A binder for this site on a DUF669 domain-containing protein from Planococcaceae had to satisfy several kinds of chemistry at once. Aromatic rings called for nonpolar cover, backbone groups for hydrogen-bond partners, and loops bearing both acidic and basic side chains for carefully placed charges. All structures and binding effects described here were predicted by computation, and none was measured in an experiment.

Target sequence: MGFKINFDEENTSKGFELVEEGKYEATILNAKAEVFEGNPNIAFDVEIRSDVNQPHQGAKVLFNTLYLTSTVEEYKENTEKKRNSFLVACGYKGKQNLDLDEVVRNILGKSVLVYIKHKPSKKDPNQKFANVSFVAESKVNPPVPQGPPIVVGDDDLPF

Starting 65-residue minibinder: SEKLIEELTIELIEILNEYLSPENVIKFMPEFMEIIEKLVARGMTKEEILFVLREQVLKVENRLN

The starting binder made most of its contacts through helix 3. Its Phe51 and Val52 lay against target Phe16, its Lys59 hydrogen-bonded to the target backbone, and its Glu61 and Arg63 made polar contacts near the helix's end. Each trial was compared with the parent, meaning the best design up to that point.

## Trial 1: Position 55

Swapping binder Glu55 to Gln in helix 3 left predicted binding about unchanged, and the parent stayed. The glutamate had only grazed target Phe129 and Ala130. Glutamine offered a similar shape without the charge, but the variant could not be placed reliably, so its contacts were unknown.

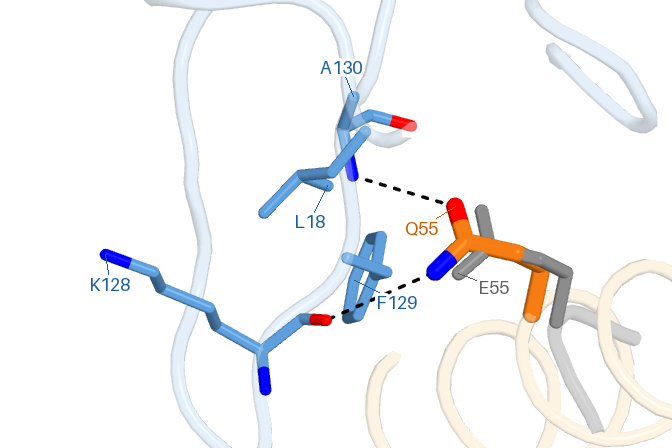
Glu55 to Gln, with the old side chain gray, the new one orange, and target Leu18, Lys128, Phe129 and Ala130 blue. The close-ups each come from a single predicted structure, whose polar contacts are dashed; the text goes by what most predictions agree on, which may be fewer bonds.

## Trial 2: Position 51

With Phe51 to Leu in helix 3, the binder was predicted to bind worse. The ring had rested against target Phe16 and Glu17. A smaller, branched side chain probably covered that surface less well, although the variant's pose was uncertain.

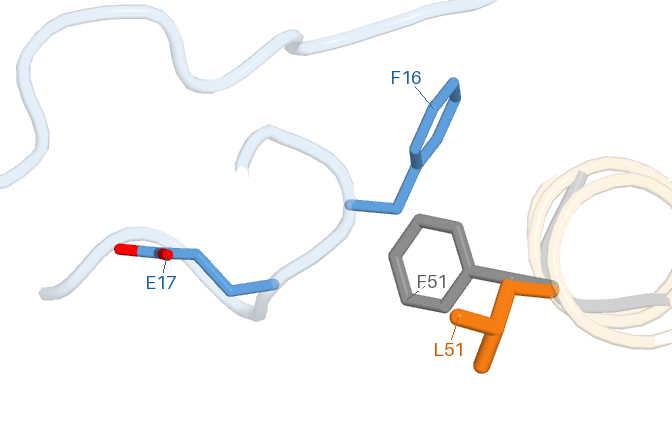
Phe51 to Leu, overlaid on the parent's pose beside target Phe16 and Glu17.

## Trial 3: Positions 55, 61 and 63

Glu55 to Thr, Glu61 to Ile and Arg63 to Leu, all in helix 3, were together predicted to impair binding. Binder Glu61 had hydrogen-bonded to target Ser121 and the Lys123 backbone, while binder Arg63 had formed a salt bridge with target Glu34. Hydrocarbon side chains could supply neither interaction, but no dependable pose emerged and no single swap could be blamed.

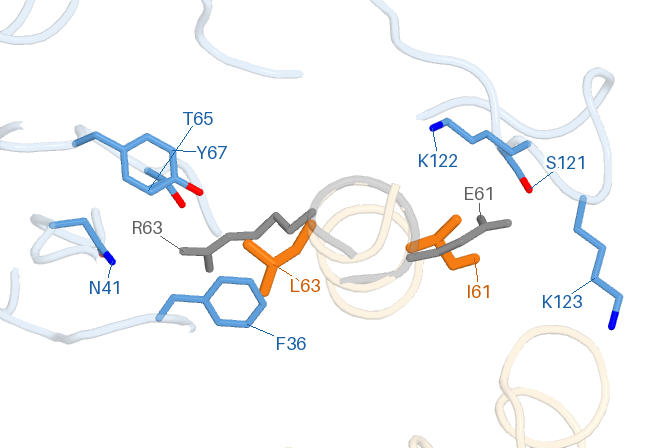
Arg63 to Leu and Glu61 to Ile, overlaid on the parent's pose near target Phe36, Ser121 and Lys123.

## Trial 4: Position 61

Predicted affinity was lower with binder Glu61 to Gln alone. The variant's placement was unresolved, but a neutral amide may have been a poorer hydrogen-bond acceptor than the carboxylate for target Ser121 and the Lys123 backbone.

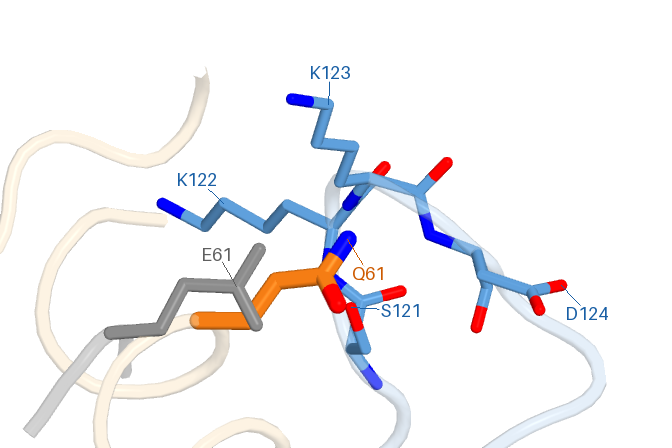
Glu61 to Gln, overlaid on the parent's pose beside target Ser121, Lys122, Lys123 and Asp124.

## Trial 5: Position 54

Arg54 to Gln in helix 3 was predicted to improve binding, and this variant became the parent. Both side chains only brushed target Gln127. Elsewhere, binder Leu64 gained contact with target Phe36, while binder Leu39 and Arg42 lost packing against the target's C-terminal tail. These shifts did not clearly explain the gain.

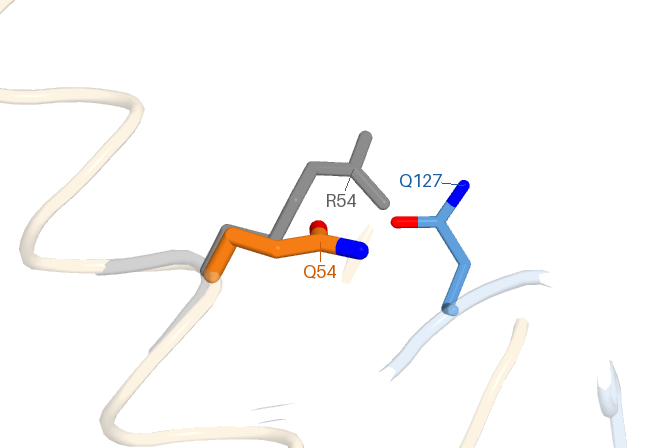
Arg54 to Gln beside target Gln127.

## Trial 6: Position 56

Changing Gln56 to Lys in helix 3 gave what was expected to be a stronger binder, and the swap was kept. Both residues lay against target Phe63, and binder Leu39 gained contact with target Pro158. Lysine's long carbon chain and positive charge can both suit an aromatic neighbour, which offered a possible explanation.

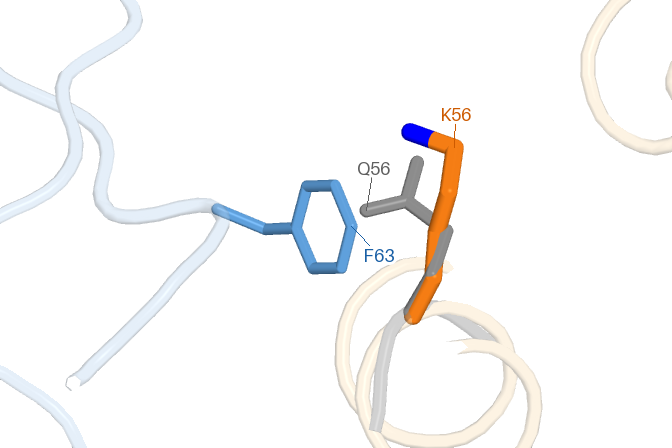
Gln56 to Lys beside target Phe63.

## Trial 7: Positions 27, 48 and 55

Lys27 to Arg in helix 2 came with Glu48 to Asp and Glu55 to Gln in helix 3. Predicted binding was improved, and all three were carried forward.

Where binder Lys27 had lacked a steady partner, arginine formed a salt bridge with target Glu37. Binder Asp48 preserved the contact with target Phe16. Binder Gln55, unlike the loosely engaged glutamate, packed against target Phe129 and hydrogen-bonded to the backbone of Lys128 and Ala130, plausibly because an amide can both donate and accept. Binder Arg42 also gained a salt bridge to target Asp155 and a hydrogen bond to the Phe159 backbone. No swap could take sole credit, especially as Gln55 alone had made little difference in the starting design.

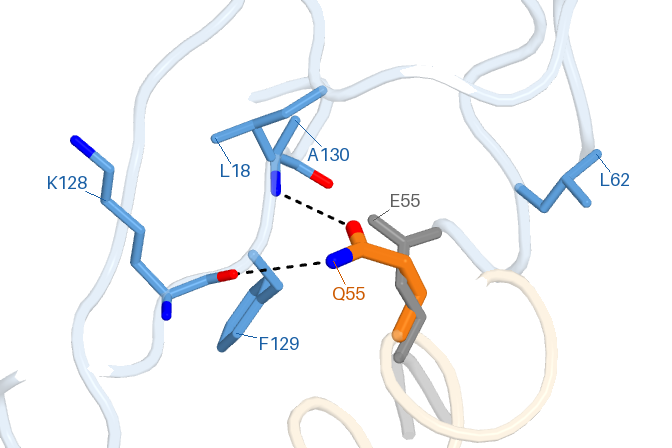
Glu55 to Gln among target Leu62, Lys128, Phe129 and Ala130.

## Trial 8: Position 44

After Met44 to Ser, in the loop between helices 2 and 3, predicted binding was essentially unchanged, so methionine stayed. It had touched target Phe16 and Phe159, whereas serine scarcely reached Phe16. Binder Tyr19 lost its packing on target Ser121, and binder Arg42 its salt bridge. New contact between binder Ile35 and target Phe159 may have compensated.

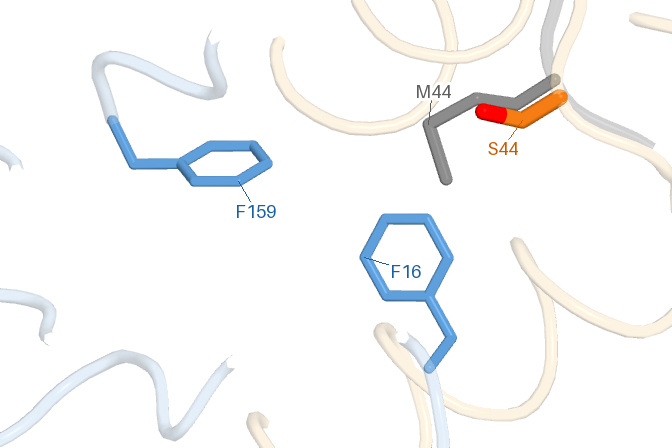
Met44 to Ser near target Phe16 and Phe159.

## Trial 9: Positions 19, 45 and 63

A variant combining Tyr19 to Gln in helix 1, Thr45 to Asp in the loop and Arg63 to Ile was predicted to bind far worse. Binder Gln19 replaced packing on target Ser121 with hydrogen bonds to that loop, and position 45 remained without a steady partner. Binder Ile63 still touched target Phe36 but could not pair with Glu34. Helix 2 also lost packing against target Phe36 and Phe63, so several losses may have added up.

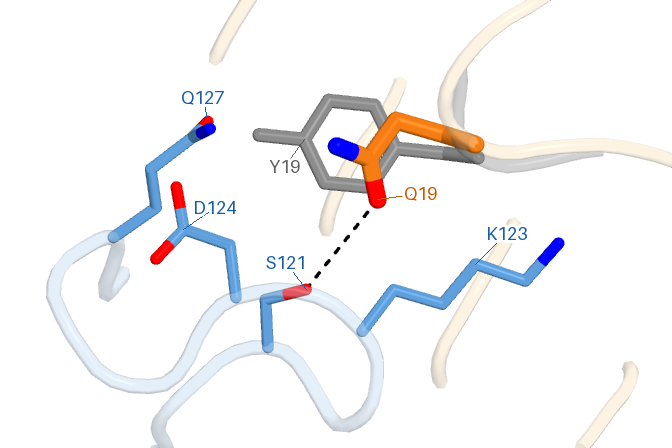
Tyr19 to Gln near target Ser121, Lys123, Asp124 and Gln127.

## Trial 10: Position 52

Val52 to Phe in helix 3 sharply reduced predicted binding. Valine had nestled among target Phe16, Leu62 and Phe63. The ring kept the first two but reached target Lys60 instead of Phe63, and binder Leu39 and Arg42 lost contacts with the tail. The extra bulk apparently disturbed a fit that suited a small side chain.

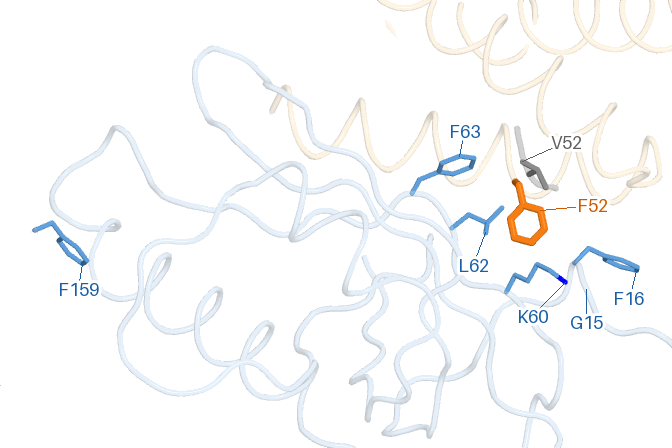
Val52 to Phe among target Phe16, Lys60, Leu62 and Phe63.

## Trial 11: Position 63

Binder Arg63 to Asp was predicted to impair binding. Aspartate still touched target Phe36, but the salt bridge to Glu34 disappeared, as did some tail contacts. Reversing the charge near an acidic partner was the likely cost, consistent with the earlier combinations that had removed this arginine.

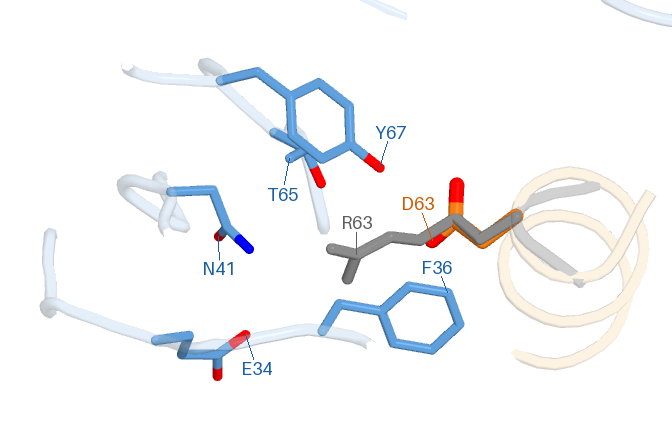
Arg63 to Asp near target Glu34, Phe36 and Tyr67.

## Trial 12: Positions 55, 58 and 63

Together, Gln55 to Leu, Leu58 to Ala and Arg63 to His in helix 3 were expected to make a much weaker binder. The swaps removed the amide that bonded to the target backbone, shortened the side chain covering target Gln127, Lys128 and Phe129, and replaced target Glu34's partner with a mostly neutral ring. Any of these could have mattered, and no reliable pose was available.

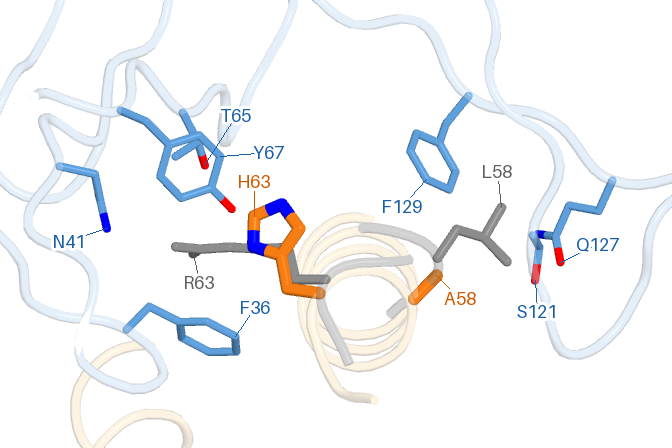
Arg63 to His and Leu58 to Ala with target Phe36, Gln127 and Phe129.

## Trial 13: Position 61 again

When binder Glu61 to Gln was repeated on the current parent, predicted affinity was far lower. Glutamine kept a hydrogen bond to target Ser121 but lost the packing there and the bonds to the Lys122 and Lys123 backbone. As in trial 4, this suggested that the loop preferred a carboxylate, whose two oxygens can both accept hydrogen bonds.

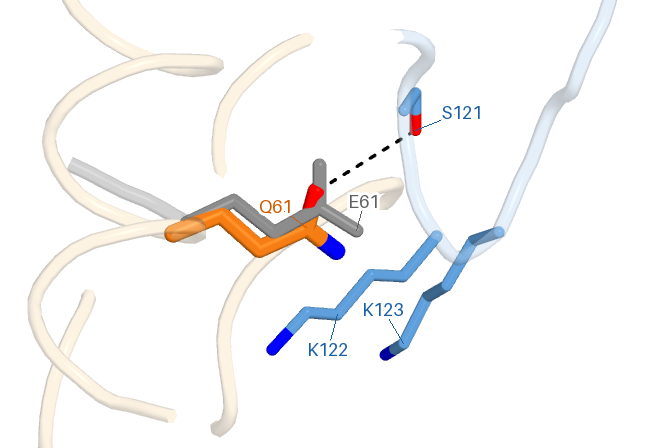
Glu61 to Gln beside target Ser121, Lys122 and Lys123.

## Trial 14: Positions 19, 42 and 62

Tyr19 to Trp, Arg42 to Ala and Asn62 to Gly, one in each binder helix, were predicted to impair binding severely. Alanine could not reproduce arginine's bonds to target Asp155, Leu157 and Phe159. Glycine removed a side chain that had touched target Phe129 and may have loosened the helix, while tryptophan added bulk where tyrosine had met target Ser121. The pose was uncertain and the effects were inseparable.

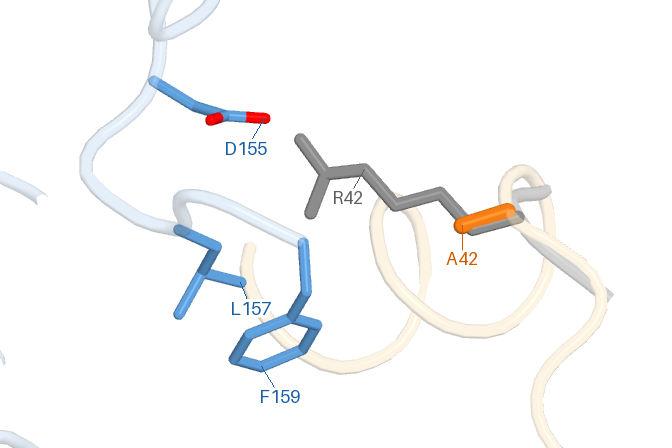
Arg42 to Ala, overlaid on the parent's pose beside target Asp155, Leu157 and Phe159.

## Trial 15: Position 45

With the loop swap Thr45 to Asp alone, the binder was predicted to bind worse. Neither residue held a steady target contact, so there was no direct explanation. Binder Tyr19 lost contact with target Ser121, and binder Arg42 with target Phe159, hinting at an indirect effect.

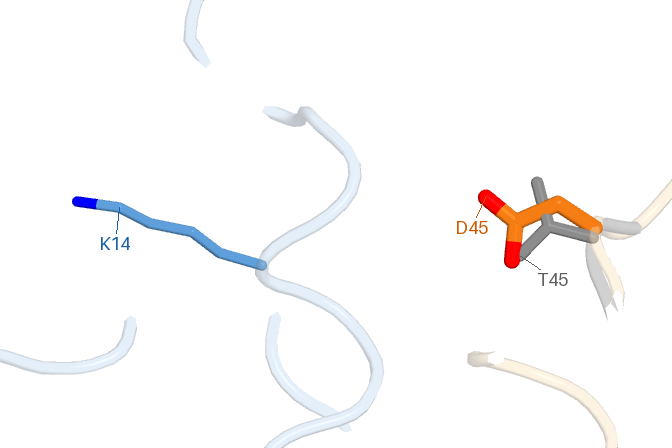
Thr45 to Asp near target Lys14.

## Trial 16: Position 55 again

Binder Gln55 to Arg greatly reduced predicted binding. Glutamine had fitted against target Phe129 while bonding to the backbone on either side. Arginine was probably too long, and its side chain could not accept hydrogen bonds, but there was no trustworthy pose to confirm this reading.

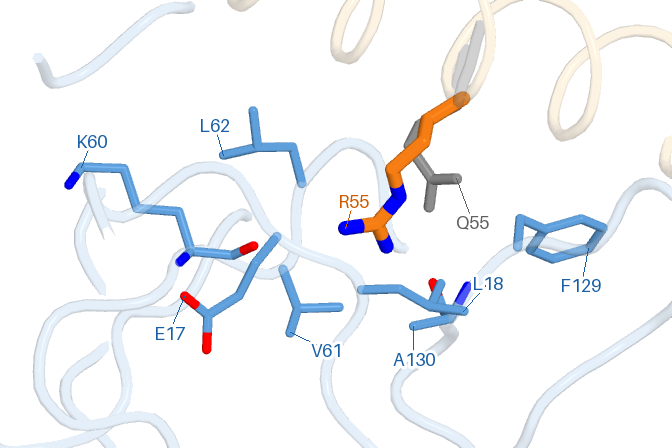
Gln55 to Arg, overlaid on the parent's pose among target Leu18, Leu62, Phe129 and Ala130.

## Trial 17: Position 19

Tyr19 to Glu in helix 1 was expected to give a far weaker binder. Packing against target Ser121 gave way to a hydrogen bond. Binder Glu61 gained a salt bridge with target Lys122, while binder Arg42 lost its bridge to target Asp155. The new polar contacts apparently did not make up for the loss of the ring.

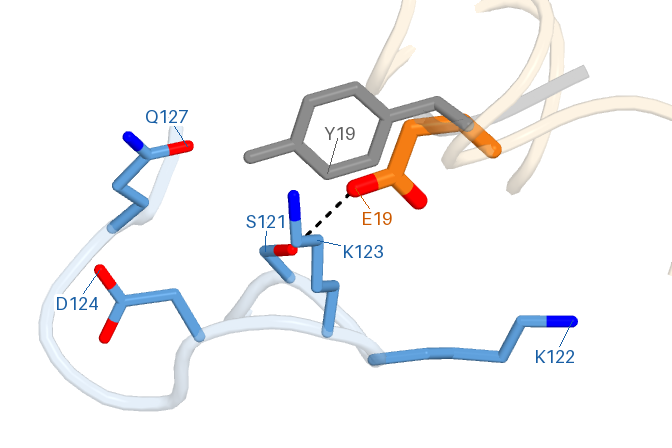
Tyr19 to Glu near target Ser121, Lys122, Lys123 and Asp124.

## The resulting design

The best design came from trial 7 and was predicted to bind far better than the start, with a confidently modelled interface. It carried Lys27 to Arg, Glu48 to Asp, Arg54 to Gln, Glu55 to Gln and Gln56 to Lys.

Final sequence: SEKLIEELTIELIEILNEYLSPENVIRFMPEFMEIIEKLVARGMTKEDILFVLQQKVLKVENRLN

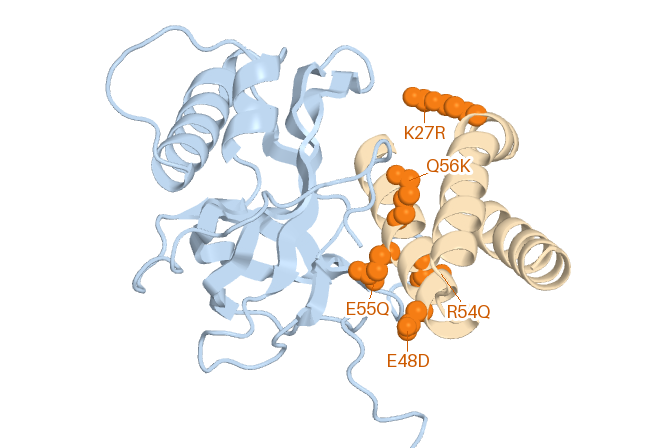
The final complex, with the target pale blue, the binder pale orange and the side chains that differ from the start as orange spheres.

## What this target wanted

The predictions favored an interface built on binder helix 3, with closely fitted nonpolar side chains: an aromatic ring at 51 against target Phe16, and a small valine at 52 among target Phe16, Leu62 and Phe63. Among polar positions, they favored glutamine at 54, which in the final model hydrogen-bonded to target Gln127, lysine at 56 against target Phe63, a carboxylate at 61 for the target's Ser121 loop, and arginine at 63 for target Glu34. Glutamine at 55 suited the target backbone around Phe129, though its predicted benefit appeared only in combination. Binder Leu58 and Lys59 also made extensive contacts but were never changed alone.

Outside that helix, the favored design kept tyrosine at 19 against target Ser121 and placed arginines at 27 and 42 opposite target Glu37 and Asp155, although neither arginine's contribution was isolated. The predictions argued against shrinking position 51, enlarging 52, putting arginine at 55, neutralizing 61, or placing an acidic side chain at 19, 45 or 63.